Mutational analysis of a minibinder against a Bradyrhizobium DUF3124 domain-containing protein

Target sequence: MTAVPAENLAVSGSFYVPVYSSVSMSQGRLRADFSVTLSVHNTSETKPLVLKRIAYFDTEGKPVESYLKAPIALKPFATIEVFIPISDVRGGTGANFVVDWAAAGEIAEPAVEALMVGSVGPGHYAFISQGRPIRIVGKN

Starting minibinder, 71 residues: DDDSLEEEFVVELYTEDGEPYVRFTFKLKRKKGKSVRKSRLEMTFPAEYVNDEILDFVFELAEPVYDLLLQ

The predicted pose of the binder on its target:
């Protein structure tokens, strides 16, 4: 992580990432819980990526938490992660992250995804939710 | 009709660091018009721990997670 560039941030975008804290089974009698790891990757070999917001919303779309107090910059090839422990149920079953990014000029698109991991006994289960670019009103 | 759903269930036995494991994989492929979407759920257990209770869990988890992956 490095200082935010002073120059104009002419390029920007956002990602929506569906995440899952749990799923219900057997008509609500059984629940499989997940930890969630959101990762944001600067895929540029040469340019910093500014992250303006990493926000977590619950099933009803209410803000739960924002993980950046101010914009930050990721160095080339750097990653930042946000972890939701398995015990954190504030998001409900179908929650999401929104990630807003910017850059001074043309830059490779960031890679944004969430990994859900859980266990039962010595067994493990996992799946990935990939972030989807979303259109912000007033851009492009 | 150009909306189809294919499901596959794969069971693999393998060894990692000298220990035997079983991996259950549920693969989903949906075609809608020209669009093709693929999803998968993986579950892994030491082979010695796979019993009827674990098999019940594997199949019970697959259904709701499948539904979520199709959204």
């Amino acid at each position: 992580m490095t200082a935010v560039p002073a120059e104009n941030l002419a390029v920007s975008g956002s990602f929506y990432v569906p995440v899952y804290s749990s799923v219900s089974m057997s008509q609500g009698r059984l629940r499989a819980d997940f930890s969630v790891t959101l990762s944001v990757h600067n895929t540029s070999e040469t340019k910093p990526l500014v992250l303006k917001r990493i926000a977590y919303f619950d099933t009803e779309g209410k803000p739960v938490e924002s993980y950046l107090k101010a914009p930050i910059a990721l160095k080339p090839f750097a990653t930042i992660e946000v972890f939701i422990p398995i015990s954190d149920v504030r998001g409900g079953t179908g929650a999401n992250f929104v990630v807003d990014w910017a850059a001074a000029g043309e830059i490779a698109e960031p890679a944004v995804e969430a990994l859900m991991v859980g266990s039962v006994g010595p067994g493990h289960y996992a799946f990935i939710s990939q972030g989807r670019p979303i259109r912000i009103v007033g851009k492009n | 009709d150009d909306d189809s759903l294919e499901e596959e269930f794969v069971v693999e036995l393998y060894t990692e660091d000298g220990e035997p494991y079983v991996r259950f994989t549920f693969k989903l492929k949906r075609k809608k018009g020209k669009s093709v979407r693929k999803s998968r759920l993986e579950m892994t257990f030491p082979a010695e721990y796979v019993n009827d209770e674990i098999l019940d869990f594997v199949f019970e988890l697959a259904e709701p997670v499948y539904d979520l992956l199709l959204q």

The site lay mostly on β-strands of the target. Strand 3 of the binder paired with the target backbone at H124 and A126, while helix 1 of the binder covered a largely hydrophobic surface that included target residues Y20, V23, M25, Y125 and F127. All structures and effects on binding were computed, and none was tested experimentally.

Design 1 introduced M43E/L69M. Binder M43, in strand 3, had rested against target Y125, and binder L69, in helix 1, had grazed target F127. In terms of binding the target, the pair was predicted to make the binder far inferior to the starting design. No reliable complex emerged. Burying a charge against an aromatic ring was a plausible cause, although M43E was not tested alone.

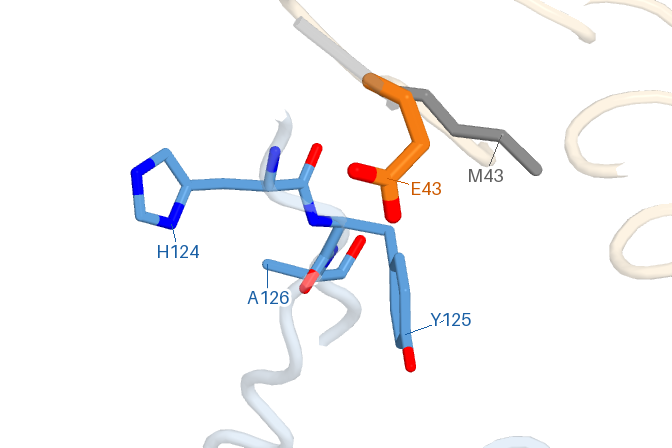
M43E overlaid on the earlier pose near target H124, Y125 and A126, with the old side chain gray, the new one orange and target residues blue. Throughout, dashed lines are the polar contacts of just the one model drawn; the text follows the consensus of the predictions, so the two can differ.

Design 2 carried P46R/E60A. Binder P46, in strand 3, had contacted target P122, while binder E60, in helix 1, had touched target M25 and hydrogen-bonded to target S26. For predicted binding, the mutations were detrimental. The binder could not be placed with confidence, and loss of either the proline packing or the hydrogen bond may have contributed.

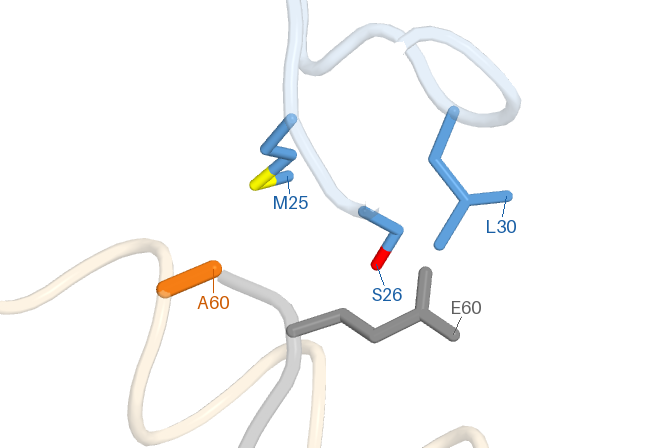
E60A with target M25, S26 and L30.

Design 3 made the single mutation V65Y in helix 1, where the valine had packed against target F127. The model indicated severely impaired binding. It gave no dependable pose, suggesting that a space suited to valine could not accommodate a large ring with a polar tip.

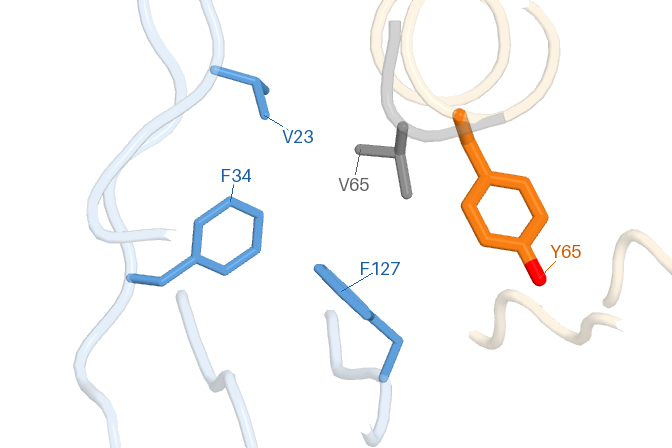
V65Y overlaid on the earlier pose, with target V23, F34 and F127.

Design 4 combined L41T/L68F. Binder L41, in strand 3, had lain against target F127, and binder L68, in helix 1, against target Y20. Modeling suggested that the binder lost much of its affinity. Its placement became uncertain. Threonine may have covered F127 poorly, or the rigid phenylalanine may have crowded Y20.

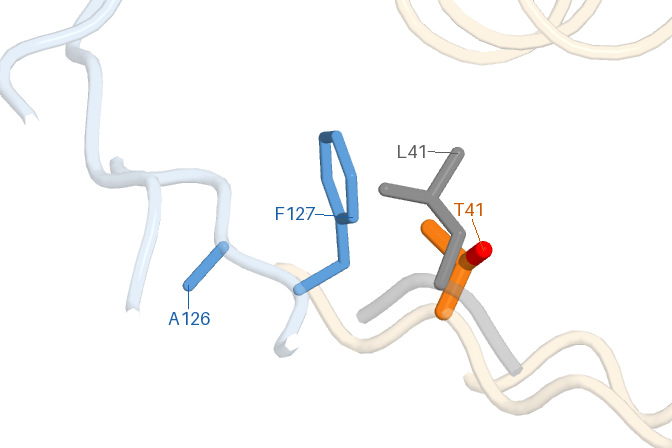
L41T overlaid on the earlier pose, with target A126 and F127.

Design 5 introduced E42V in strand 3, where the glutamate had shared a backbone hydrogen bond with target A126. In predicted binding, this made the binder superior to the starting design, and it became the running best. Valine kept the same bond and added no contact. Because β-branched residues favor extended backbones, it probably helped hold the strand in the shape needed for pairing.

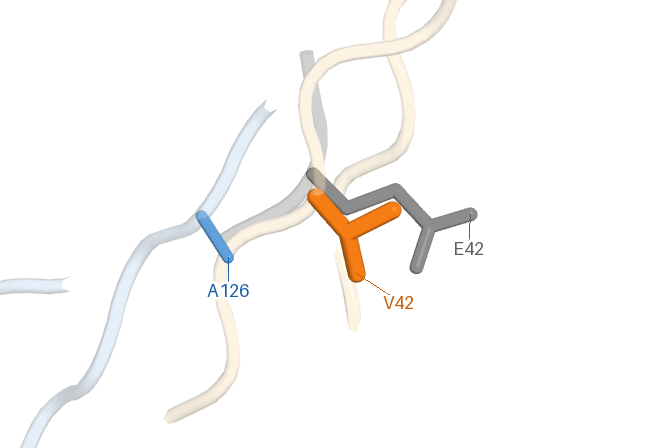
E42V with target A126.

Design 6 added T44V/L61M. Binder T44, in strand 3, had paired with the backbone of target H124, and binder L61, in helix 1, had contacted target M25 and Y125. For modeled binding, the pair was beneficial, and both mutations were carried forward. V44 preserved the pairing, while M61 kept the leucine's contacts and also reached target F34. Binder E60 gained a hydrogen bond to the backbone of target S26, and binder P64 gained packing and a backbone hydrogen bond with target Y20. The flexible methionine may have let the helix settle more closely, though valine could also have helped by supporting the strand.

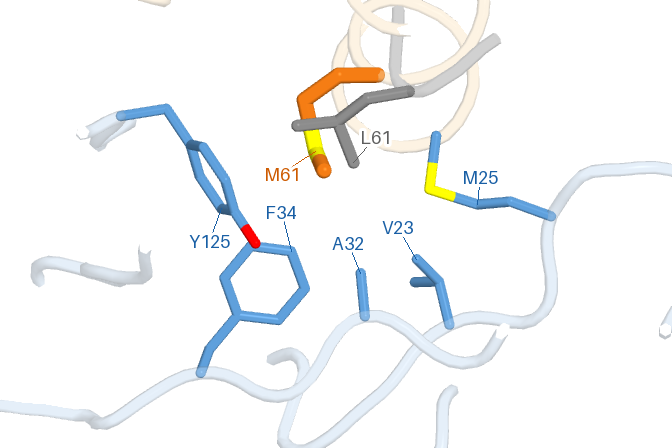
L61M with target V23, M25, A32, F34 and Y125.

Design 7 tested V44Y/E60K. Binder V44 had paired with target H124, and binder E60 had hydrogen-bonded to both the side chain and backbone of target S26. The model output was strongly impaired binding. Y44 kept the pairing and added packing against H124, but K60 bonded only to the serine side chain. Binder R37 gained a bond to the backbone of target Q130, while binder R37 and L68 lost packing and a hydrogen bond, respectively, with target R132. Lysine cannot accept hydrogen bonds as glutamate does, which may have mattered, but a cost from tyrosine could not be excluded.

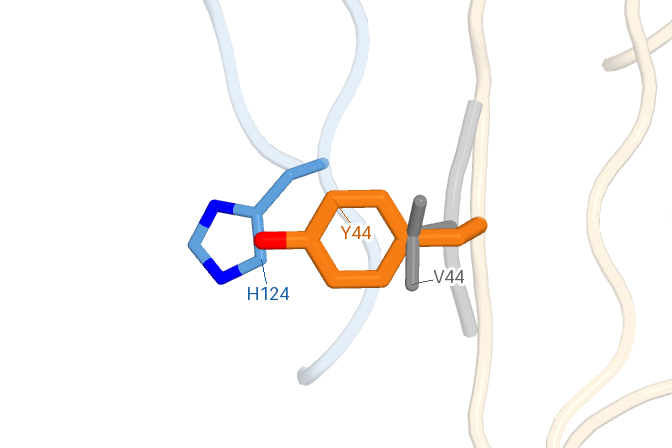
V44Y with target H124.

Design 8 made Y14F in strand 1, where the tyrosine had no persistent contact with the target. Modeling suggested that the binder retained about the same affinity, and the mutation was not adopted. Phenylalanine likewise stayed out of the interface, so the hydroxyl appeared unimportant for binding.

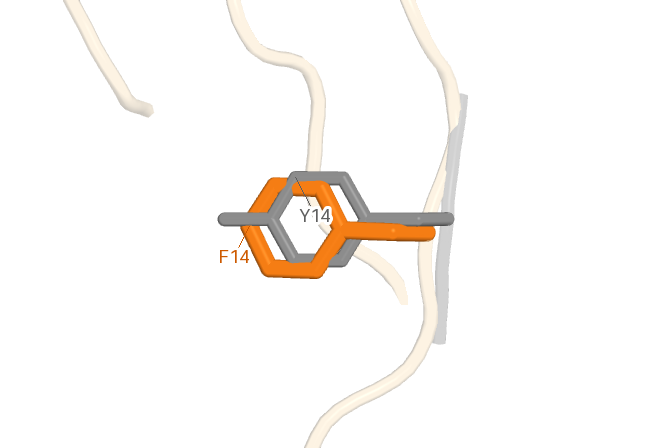
Y14F, with no target residue near enough to be drawn.

Design 9 carried K38R/V42S, both in strand 3. The backbones of binder K38 and V42 had hydrogen-bonded to target Q130 and A126, respectively. The resulting binder was predicted to be far inferior to the running best. S42 kept its bond, whereas R38 only brushed Q130. Serine favors strands less than valine does and may have loosened this segment, although the arginine could have shared responsibility.

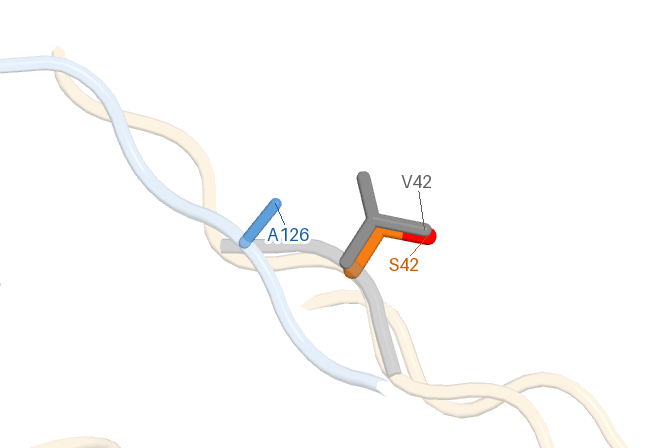
V42S with target A126.

Design 10 combined R37H/K38R. Binder R37, in strand 3, had packed against target R132 despite their like charges, next to the backbone bond from binder K38 to target Q130. For computed binding, the pair was detrimental. H37 made only glancing contact with Q130 and R132, R38 kept the backbone bond, and binder Q71 gained contact with target P18. Lost packing may have outweighed any relief of repulsion, or K38R, shared with design 9, may itself have been unfavorable.

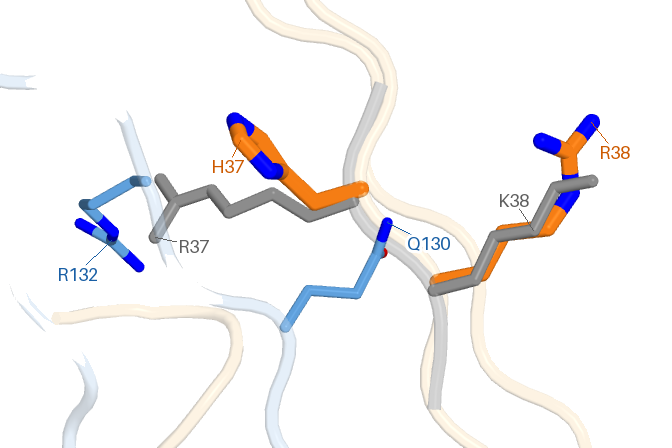
R37H/K38R with target Q130 and R132.

Design 11 introduced E60T alone, replacing the glutamate that had bonded to the side chain and backbone of target S26. The model reported impaired binding. T60 packed against target M25 but made neither bond. Binder M61 gained contact with target A32, but binder F57 lost target M25 and binder P64 lost target Y20. Threonine was probably too short to reach the serine, and the helix appeared to shift without that anchor.

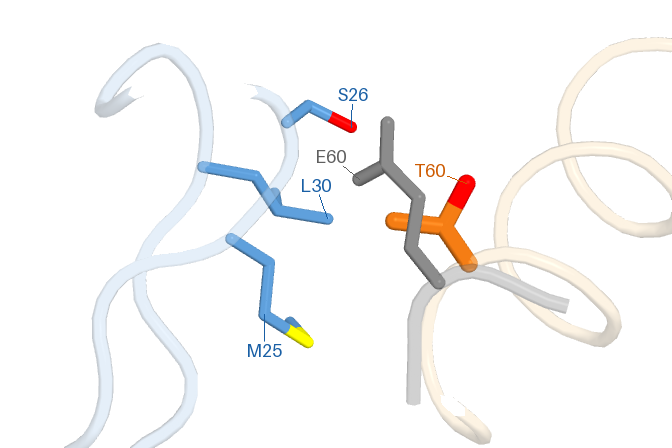
E60T with target M25, S26 and L30.

Design 12 made L41Y, at the strand 3 leucine that had covered target F127. Modeling suggested a large loss of affinity. No well-defined complex was obtained. Tyrosine was probably too bulky or polar here, which, together with the threonine of design 4, pointed to a need for a medium-sized hydrophobic side chain.

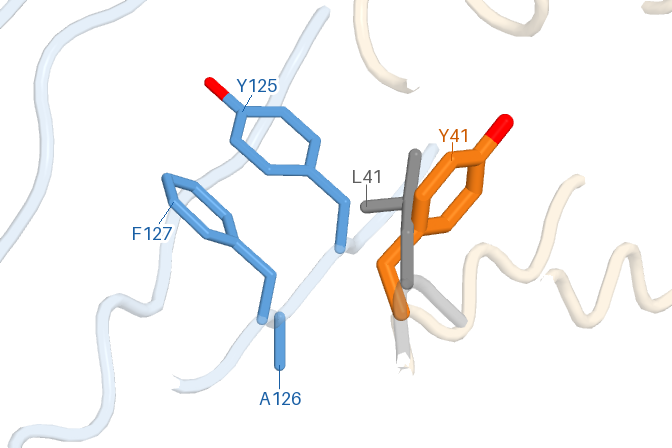
L41Y with target Y125, A126 and F127.

Design 13 tested S39T/P64L. Binder S39, in strand 3, had hydrogen-bonded to the backbone of target I128. Binder P64, in helix 1, had touched target Y20 and V23, with a backbone bond to Y20. In expected binding, the pair made the binder superior to the running best, and both mutations were kept. These contacts persisted and L64 also reached target F34, although the packing of binder R37 and the bond of binder L68 with target R132 were lost. Leucine plausibly filled more of the hydrophobic surface and suited the helix better than proline, while threonine may have favored the strand.

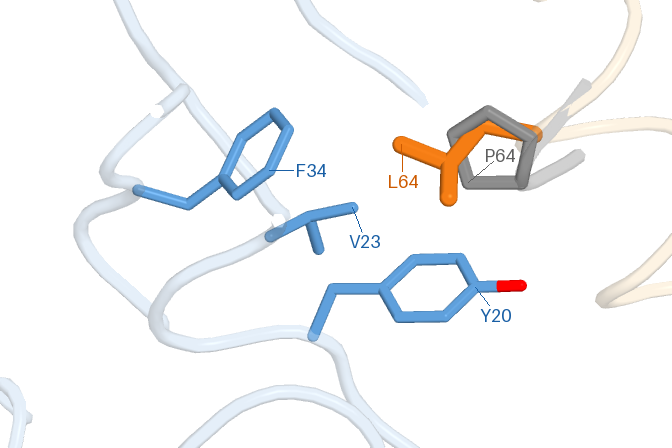
P64L with target Y20, V23 and F34.

Design 14 carried L41N/F45T in strand 3. Binder L41 had contacted target F127, and binder F45 had lain over target V120 and G123. For predicted binding, the mutations were highly detrimental. The model found no convincing placement, probably because smaller polar residues removed hydrophobic cover from the strand, though the two effects could not be separated.

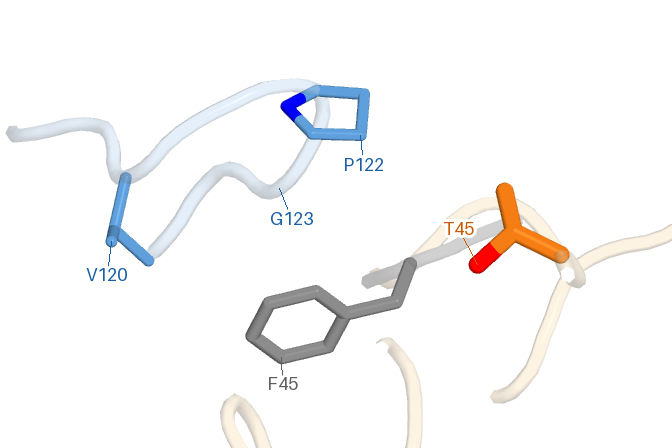
F45T overlaid on the earlier pose, with target V120, P122 and G123.

Design 15 combined V42K/E60R. Binder V42 had paired with target A126, and binder E60 had packed against target M25 and S26 while hydrogen-bonding to the latter. The computed result was greatly impaired binding. K42 kept the pairing, but R60 only skimmed M25 and S26. Loss of the serine bonds and a weaker strand preference at position 42 were both plausible causes.

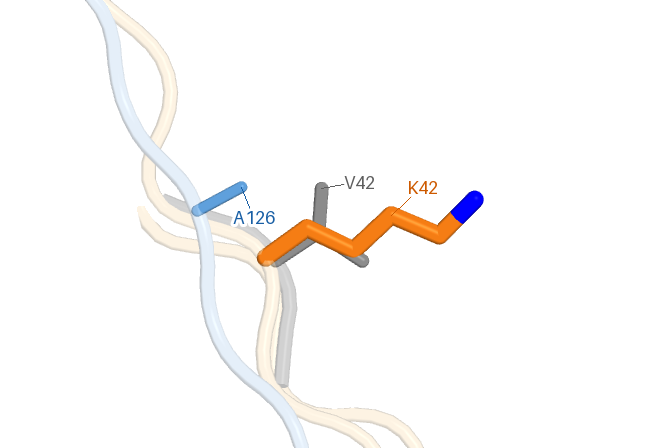
V42K with target A126.

Design 16 introduced V36A/L64I. Binder V36, in strand 3, had lightly touched target Q130, and binder L64 had contacted target Y20, V23 and F34. Modeling suggested that affinity was roughly retained, and the running best was unchanged. A36 had no lasting contact, while I64 kept Y20 and V23, including the backbone bond to Y20, and exchanged F34 for target M25. This surface seemed to accept either aliphatic shape.

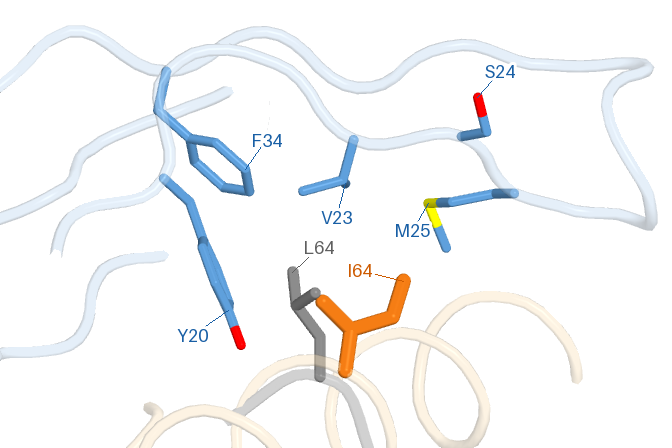
L64I with target Y20, V23, S24, M25 and F34.

Design 17 tested K38S/L69I. Binder K38 had bonded through its backbone to target Q130, and binder L69 had no consistent target contact in the running best. In predicted binding, the pair made the binder superior to the running best, and both mutations were adopted. S38 kept the bond and I69 remained outside the interface. Binder R37 regained its packing and binder L68 its backbone bond with target R132, while binder L64 gained target F127 and lost its hydrogen bond to target Y20. The mutated residues' own contacts did not explain the gain, which may have come from a small repositioning.

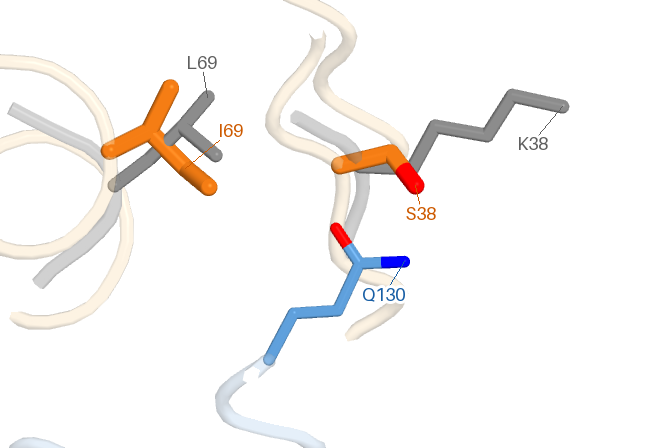
K38S/L69I with target Q130.

Design 17 was the best overall. It carried K38S/S39T/E42V/T44V/L61M/P64L/L69I, had a confidently modeled interface, and was predicted to bind far better than the starting design.

Final sequence: DDDSLEEEFVVELYTEDGEPYVRFTFKLKRKKGKSVRSTRLVMVFPAEYVNDEILDFVFEMAELVYDLILQ

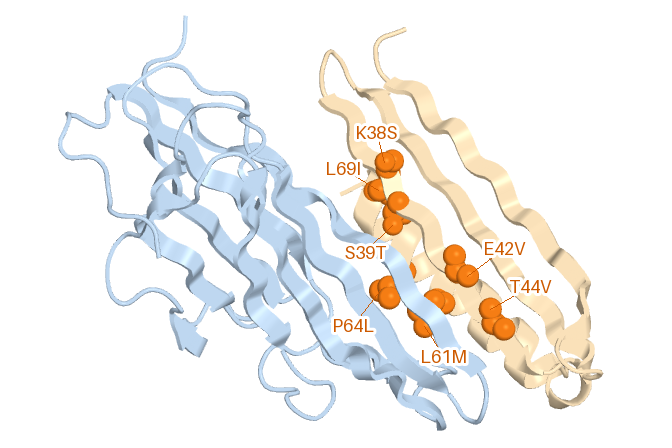
The final complex, with the target pale blue, the binder pale orange and side chains that differ from the start shown as orange spheres.

Overall, the predictions favored a binder strand running along target H124 to Q130, with a helix covering the adjacent hydrophobic surface. On the strand, binder positions 39, 42 and 44 bonded to the target backbone and were well served by β-branched residues, although only valine at 42 was tested alone. Binder L41, M43, F45 and P46 supplied nonpolar packing against target F127, Y125, V120 and P122, respectively. On the helix, the favored set was phenylalanine at 57, methionine at 61, leucine or isoleucine at 64, a compact valine at 65 and leucine at 68, with glutamate at 60 to hydrogen-bond to target S26.

The predictions disfavored tyrosine at binder positions 41 and 65, both facing target F127, and every design that replaced binder E60. On the weaker evidence of paired mutations, they also argued against polar or charged residues at binder positions 41, 43 and 45, serine or lysine at 42, and arginine at 38.